# Designing a nanobody against a Fictibacillus kinase

Target, a kinase sequence from Fictibacillus: MTEHKKLVLASYKTGQYIGEAEDERNQMVLFKVLAVVSHPWQGDLHNPKQADVPFFQERRALSYGERTWVPIHTIKEYGEKPPEYKESLRTALSNYINKLKEDNSDWAKRSLECLYQLEKDYKFD

Starting nanobody, numbered sequentially along its chain: QVQLQESGGGLVQPGGSLRLSCAASGFTGSIEAMGWFRQAPGKEREFVAASQLRTGKLNYADSVKGRFTISTDNAKNTVYLQMNSLNSGDTAVYYCAARIVQRVGEGGARYTIYWGQGTQVTVSS

This is the structural model for those sequences.
């Protein structure tokens, strides 16, 4: 039984996040997002890194304070103060965009189109 | 506003056939794929079939291969699902889906999946 919230790293649908483990049931942990480490991949999770799929989709990062259940075995302890959410999102998105600019695949090109629109949606100004 | 209107559902005996249709309207941009998902009570929505409109490539869930045939009328922005050899496992609400791409400037594009309201298919003796 968790007596107080602890900071963990968790993966959720190809995104990686820092957050709080708030509850535990049946080998699942209720995870509350505090910061973004890696931005989610774009496209179809059932056909990763493929452009030639019927339902290629843009995929947003989880929002600050958003909660989801994740399997306990997919989390790791995080021993540092989490960065501020909006700056963490900006950094994760920029790093992912720069990585994809070096990739010549059709998946990367479609992903960049999605990420440029999401960049506007996130309103970093 | 984007609308997907399904029709053709109903009650049918085991071994029977139904033909579903779905027309898309009210969108800007281009439809790159249309398809069908279904959801039985108490279960998650699952993929059934899709057509990629530019290439004509077809995708089917294993549970429906050989029994269902997807087709499109691109001039009418309409997708069809011919369902043959129906059994009780096919009972579900069937949802039309369309992937629409809208170019939004500065290299961005909005990749969105739109959903219909659903049409009930019931296989019962």
């Amino acid at each position: 039984m968790t007596e107080h919230k602890k900071l963990v790293l968790a993966s959720y649908k190809t995104g990686q996040y820092i957050g709080e483990a708030e509850d535990e049931r049946n080998q699942m942990v209720l995870f509350k997002v505090l910061a973004v480490v890696s931005h989610p991949w774009q496209g179809d999770l059932h056909n990763p890194k493929q452009a030639d799929v019927p339902f290629f989709q843009e995929r947003r990062a989880l929002s600050y304070g958003e909660r989801t259940w994740v399997p306990i075995h997919t989390i790791k302890e995080y021993g540092e103060k989490p960065p501020e959410y909006k700056e963490s999102l900006r950094t994760a998105l920029s790093n992912y965009i720069n990585k994809l600019k070096e990739d010549n695949s059709d998946w990367a090109k479609r992903s960049l189109e999605c990420l440029y629109q999401l960049e506007k949606d996130y309103k970093f100004d | 506003q984007v609308q997907l209107q399904e029709s053709g559902g109903g009650l049918v005996q085991p071994g029977g056939s139904l033909r579903l249709s779905c027309a898309a309207s009210g969108f800007t941009g281009s439809i790159e794929a249309m398809g069908w998902f279904r959801q039985a009570p108490g279960k998650e929505r699952e993929f059934v079939a899709a057509s990629q409109l530019r290439t004509g490539k077809l995708n089917y869930a294993d549970s429906v291969k050989g029994r269902f045939t997807i087709s499109t009328d691109n001039a009418k922005n309409t997708v069809y699902l011919q369902m043959n050899s129906l059994n009780s496992g096919d009972t579900a609400v069937y949802y039309c889906a369309a992937r629409i791409v809208q170019r939004v400037g500065e290299g961005g594009a909005r990749y969105t999946i739109y959903w219909g309201q659903g049409t009930q298919v019931t296989v019962s003796s």

All structures and binding effects here are computed predictions, not measurements.

## Ser50, Lys99 and Trp111

What affinity change is expected when the binder has serine in place of Ala50, lysine in place of Arg99 and tryptophan in place of Tyr111? A large decrease.

In the starting design, Ala50 in CDR2 and Arg99 in CDR3 rest against the target's Pro54 and Phe55 loop, with Arg99 also hydrogen-bonding to its backbone. Tyr111, in CDR3, bridges that loop and a target helix. The variant cannot be placed reliably, and no single mutation can be blamed. The starting design remains the incumbent.

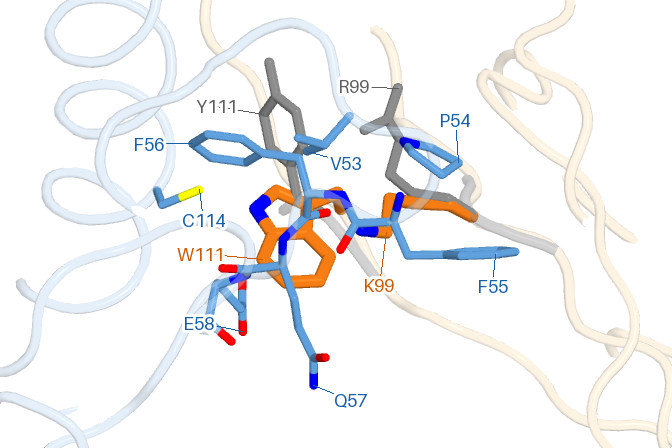
Lysine in place of Arg99 and tryptophan in place of Tyr111, overlaid on the earlier pose near target Pro54, Phe55 and Phe56, with old side chains gray, new ones orange and target residues blue. The close-ups each come from a single predicted structure, whose polar contacts are dashed; the discussion ignores those that don't recur across predictions.

## Val99, Leu104 and Arg107

Which is predicted to bind more tightly, the incumbent or a design with valine in place of Arg99, leucine in place of Val104 and arginine in place of Gly107? Neither; they look about equivalent.

Of the old arginine's contacts, Val99 keeps only target Phe55, but it removes a positive charge near the target's Arg110. Further along CDR3, Leu104 trades contact with target Gln117 for a backbone hydrogen bond to Lys120, and Arg107 meets target Tyr116. The binder's Glu106 loses its salt bridge to Lys120. Gains and losses may cancel, and the incumbent stays.

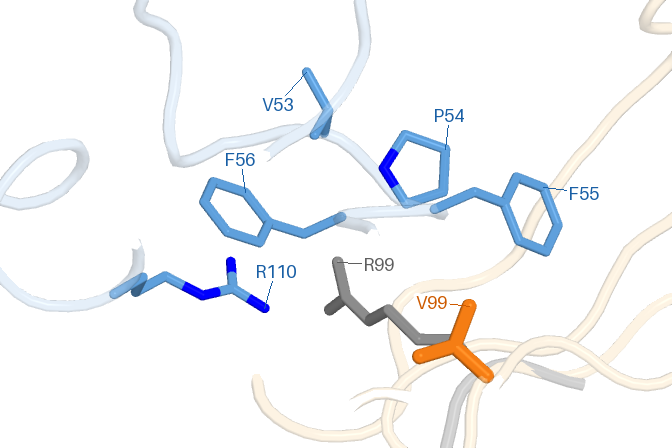
Valine in place of Arg99, with target Pro54, Phe55, Phe56 and Arg110.

## Leu35, Tyr104 and Leu111

Would leucine in place of Gly35, tyrosine in place of Val104 and leucine in place of Tyr111 hurt predicted binding? Yes, it suffers badly.

The binder's Gly35, in CDR1, only grazes target Phe55, while Val104 lies against target Gln117. Added bulk could crowd either site, and Leu111 lacks the hydroxyl that tyrosine offers target Glu113. No dependable pose emerges to separate these possibilities, and all three are dropped.

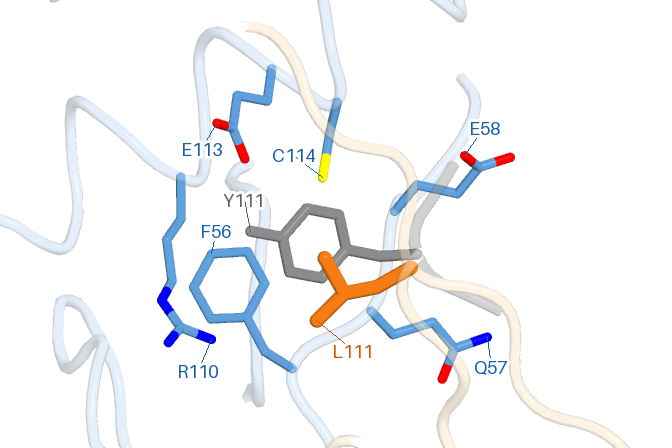
Leucine in place of Tyr111, overlaid on the earlier pose near target Phe56, Arg110, Glu113 and Cys114.

## Thr105

Is predicted binding worse or better with threonine in place of Gly105? Better.

This CDR3 glycine offers only a backbone hydrogen bond to target Lys120. Threonine instead packs against that lysine and hydrogen-bonds to target Gln117. A small polar side chain seems to suit this polar helix face, even though the binder's Glu106 loses its salt bridge to Lys120. This design becomes the incumbent.

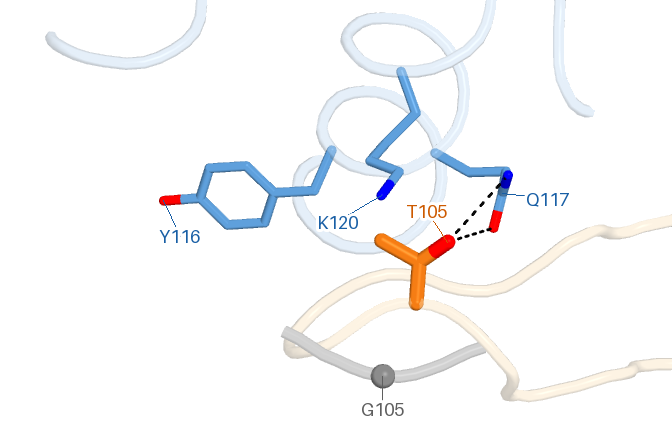
Threonine in place of Gly105, with target Tyr116, Gln117 and Lys120.

## Leu35, Ile103 and Phe107

Do leucine in place of Gly35, isoleucine in place of Arg103 and phenylalanine in place of Gly107 weaken the modelled interaction? Yes, severely.

Isoleucine cannot reproduce the salt bridge from Arg103, in CDR3, to target Glu113. The other mutations put large groups where glycines skim target Phe55 and the helix around Tyr116. Both designs with Leu35 lack a reliable pose, but neither isolates it. The incumbent stands.

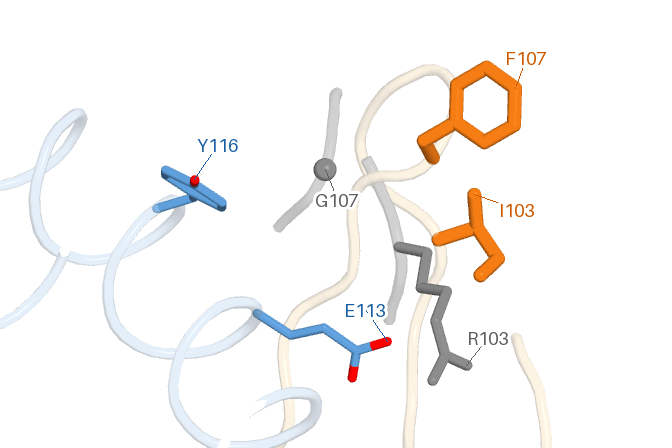
Phenylalanine in place of Gly107 and isoleucine in place of Arg103, overlaid on the earlier pose near target Glu113 and Tyr116.

## Arg52

What is the predicted net effect on binding of arginine in place of Gln52? A large net loss.

The binder's Gln52, in CDR2, hydrogen-bonds to target Asp52 and touches Pro54. Arginine looks like a natural partner for aspartate, yet the variant finds no convincing placement. The contacts do not explain why, and Gln52 stays.

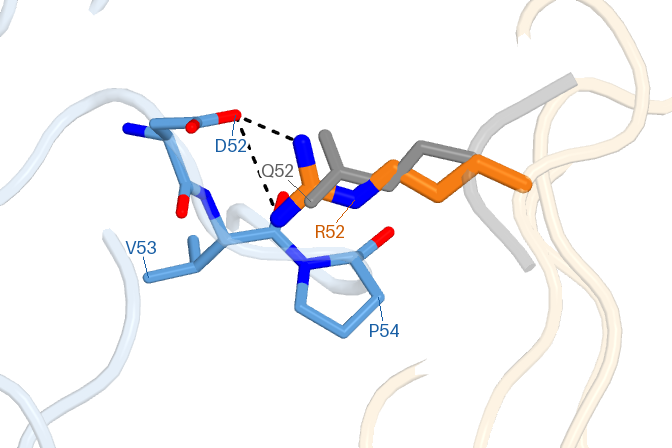
Arginine in place of Gln52, with target Asp52, Val53 and Pro54.

## Leu99

How is affinity expected to change with leucine in place of Arg99? It increases.

The binder's Arg99 hydrogen-bonds to the backbone of target Pro54, but holds a charge beside Phe55 and Phe56, close to the target's own Arg110. Leucine gives up the Pro54 contacts and keeps both aromatic rings, where the shorter valine reached only Phe55. The binder's Tyr111 also gains hydrogen bonds with target Glu58 and Arg110. Nonpolar packing without charge repulsion probably explains the gain, and Leu99 joins Thr105 in the incumbent.

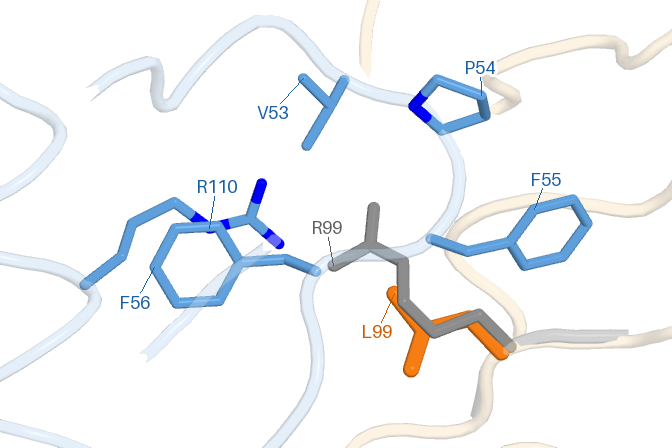
Leucine in place of Arg99, with target Pro54, Phe55, Phe56 and Arg110.

## His110

Compare the incumbent with a design carrying histidine in place of the binder's Arg110: which is predicted to bind more tightly? The incumbent, by far.

This CDR3 arginine forms salt bridges with target Glu58 and Asp121 and lies against Gln117. Histidine is shorter and mostly uncharged, so it probably cannot link the two acids. The variant has no trustworthy pose and is set aside.

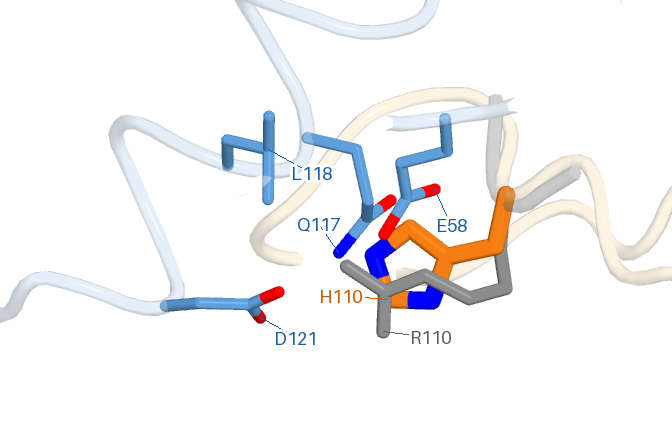
Histidine in place of binder Arg110, overlaid on the earlier pose near target Glu58, Gln117 and Asp121.

## Ile99, Phe105 and Lys110

Does predicted binding suffer with isoleucine in place of Leu99, phenylalanine in place of Thr105 and lysine in place of the binder's Arg110? Yes, greatly.

Isoleucine changes the shape presented to target Phe55 and Phe56, and phenylalanine cannot make threonine's hydrogen bond to target Gln117. Lysine keeps the charge but lacks arginine's broad tip for engaging target Glu58 and Asp121. Any of these could account for the uncertain placement, and none is kept.

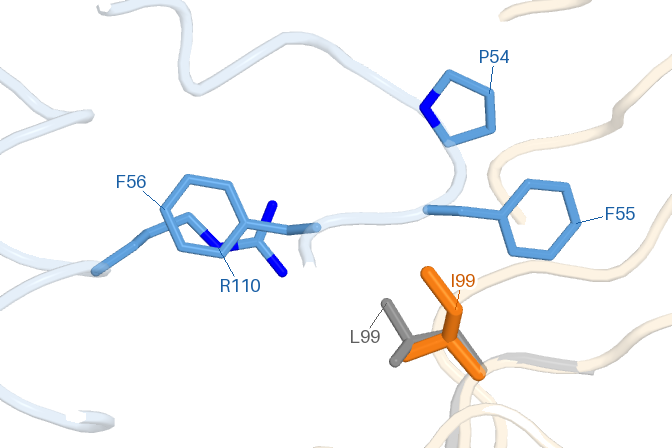
Isoleucine in place of Leu99, overlaid on the earlier pose near target Pro54, Phe55 and Phe56.

## Tyr97

With tyrosine in place of Ala97, is binding expected to be worse or better? Much worse.

The binder's Ala97, at the base of CDR3, already touches target Phe55 with just a methyl group. A tyrosine ring probably takes up the space that Phe55 needs, although there is no reliable model to confirm a clash. Alanine stays.

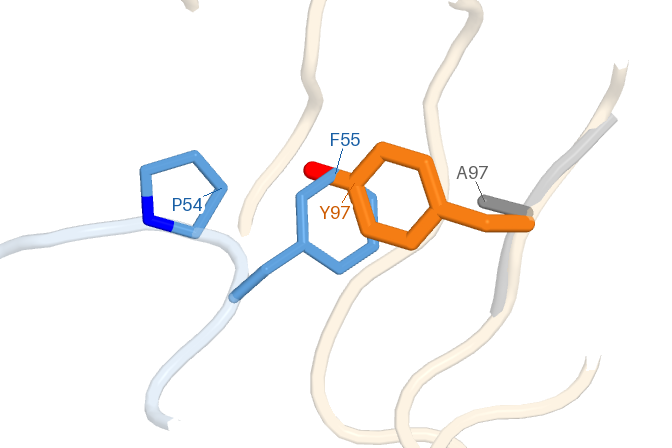
Tyrosine in place of Ala97, overlaid on the earlier pose near target Pro54 and Phe55.

## Phe103

Does phenylalanine in place of Arg103 weaken the predicted interaction? Yes, sharply.

The binder's Arg103 pairs with target Glu113, and phenylalanine offers that acid neither charge nor a hydrogen bond. As with the design containing Ile103, no credible pose results. This time the mutation stands alone, which suggests that the salt bridge matters. The incumbent holds.

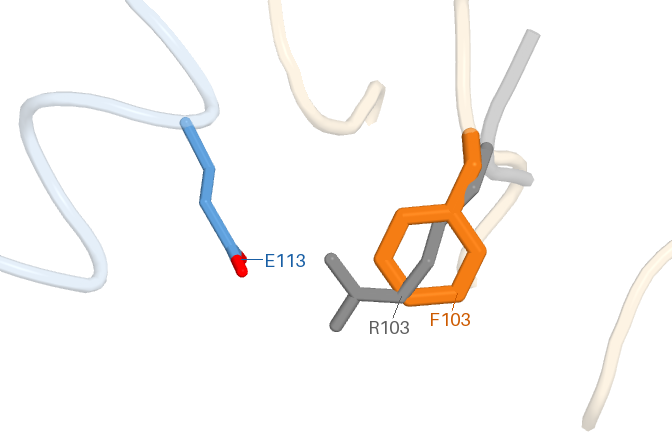
Phenylalanine in place of Arg103, overlaid on the earlier pose near target Glu113.

## Arg52, Gly105 and Arg111

What net effect on binding is computed for arginine in place of Gln52, glycine in place of Thr105 and arginine in place of Tyr111? Essentially none.

Arg52 now forms a salt bridge with target Asp52, while Gly105 gives up the hydrogen bond to target Gln117. Arg111 keeps tyrosine's packing against target Phe56, Arg110 and Cys114 and hydrogen-bonds to the loop backbone, but loses the bond to Glu113 and brings like charges together. Why Arg52 is tolerated here and not alone is unclear. The incumbent is unchanged.

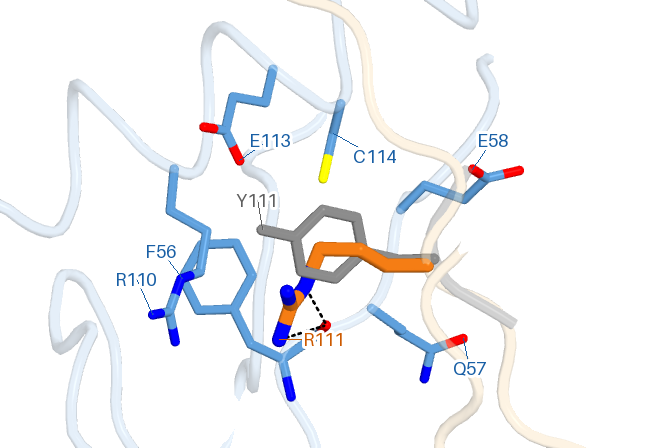
Arginine in place of Tyr111, with target Phe56, Glu58, Arg110 and Cys114.

## Glu107, Ser108 and Thr113

What affinity change is expected from glutamate in place of Gly107, serine in place of Gly108 and threonine in place of Ile113? An increase.

The two CDR3 glycines hardly reach the target helix. Glu107 now rests on target Tyr116, while Ser108 packs against Tyr116 and Gln117 and hydrogen-bonds to Lys120. Meanwhile the binder's Thr113 gives up most of isoleucine's contact with target Phe55 and Gln57, and Thr105 loses its bond to Gln117. Fuller coverage of the helix plausibly outweighs these losses, though the credit belongs to the set. All three enter the incumbent.

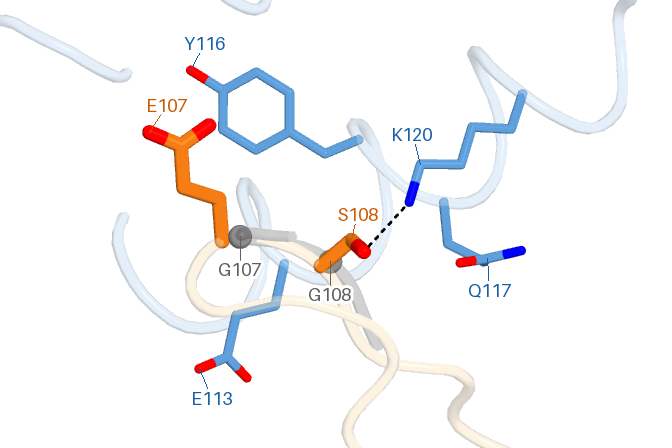
Serine in place of Gly108 and glutamate in place of Gly107, with target Tyr116, Gln117 and Lys120.

## Gln111

Which is expected to bind more tightly, the incumbent or a design with glutamine in place of Tyr111? The incumbent, by a wide margin.

The binder's Tyr111 lies against target Phe56, Arg110 and Cys114 and hydrogen-bonds with Glu58, Arg110 and Glu113. Glutamine can form hydrogen bonds too, yet gives no dependable pose. It may lack the reach and flat surface shared by tyrosine and the arginine tolerated earlier. Tyrosine stays.

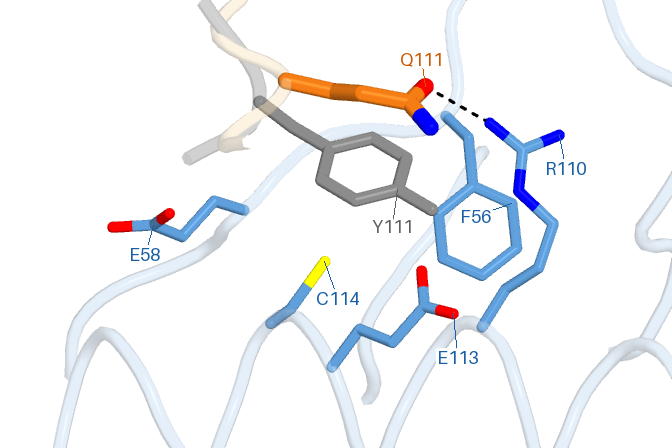
Glutamine in place of Tyr111, overlaid on the earlier pose near target Phe56, Arg110, Glu113 and Cys114.

## Asn108

Would asparagine in place of Ser108 hurt predicted binding? Yes, it suffers.

Asparagine preserves the packing against target Tyr116 and Gln117 but loses the hydrogen bond to Lys120. Serine's short hydroxyl seems better positioned for that lysine than the larger amide, so Ser108 is retained.

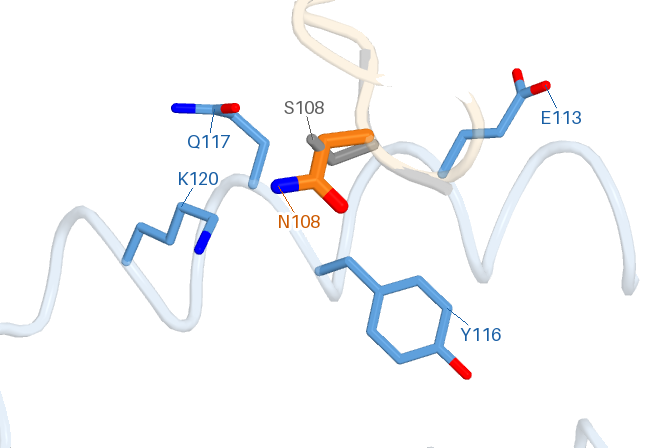
Asparagine in place of Ser108, with target Tyr116, Gln117 and Lys120.

## The overall best design

The best design carries Leu99, Thr105, Glu107, Ser108 and Thr113, all in CDR3. It is predicted to bind far better than the starting nanobody, with a confidently modelled interface.

Its sequence: QVQLQESGGGLVQPGGSLRLSCAASGFTGSIEAMGWFRQAPGKEREFVAASQLRTGKLNYADSVKGRFTISTDNAKNTVYLQMNSLNSGDTAVYYCAALIVQRVTEESARYTTYWGQGTQVTVSS

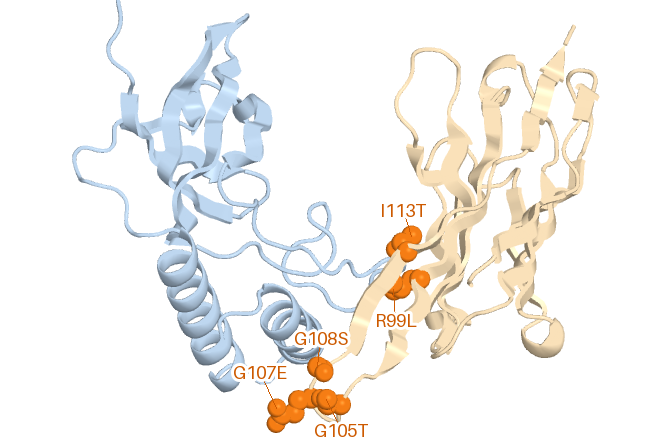
The whole final complex, with the target pale blue, the binder pale orange and side chains that differ from the start as orange spheres.

## What this target wants

At the target's loop, the predictions favor nonpolar packing around Pro54, Phe55 and Phe56, supplied by the binder's Ala33, Phe37, Ala50, Ala97 and Leu99. Position 97 appears to need a small side chain, and leucine suits position 99 better than arginine. The binder's Gln52 and Lys57 provide polar partners for target Asp52.

Toward the helix, they favor keeping the binder's Arg103 for target Glu113, its Arg110 for target Glu58 and Asp121, and its Tyr111 between loop and helix. The binder's Glu32 pairs with the target's Arg110. Small hydroxyl side chains do well near target Gln117 and Lys120: threonine helps at binder position 105, though its hydrogen bond does not persist, and serine beats asparagine at 108.

The predictions argue against a large ring at binder position 97, replacing either salt-bridging CDR3 arginine with an uncharged residue, glutamine at 111, and arginine at 52 on its own. Leucine at 35 is suspect, but appears only alongside other mutations.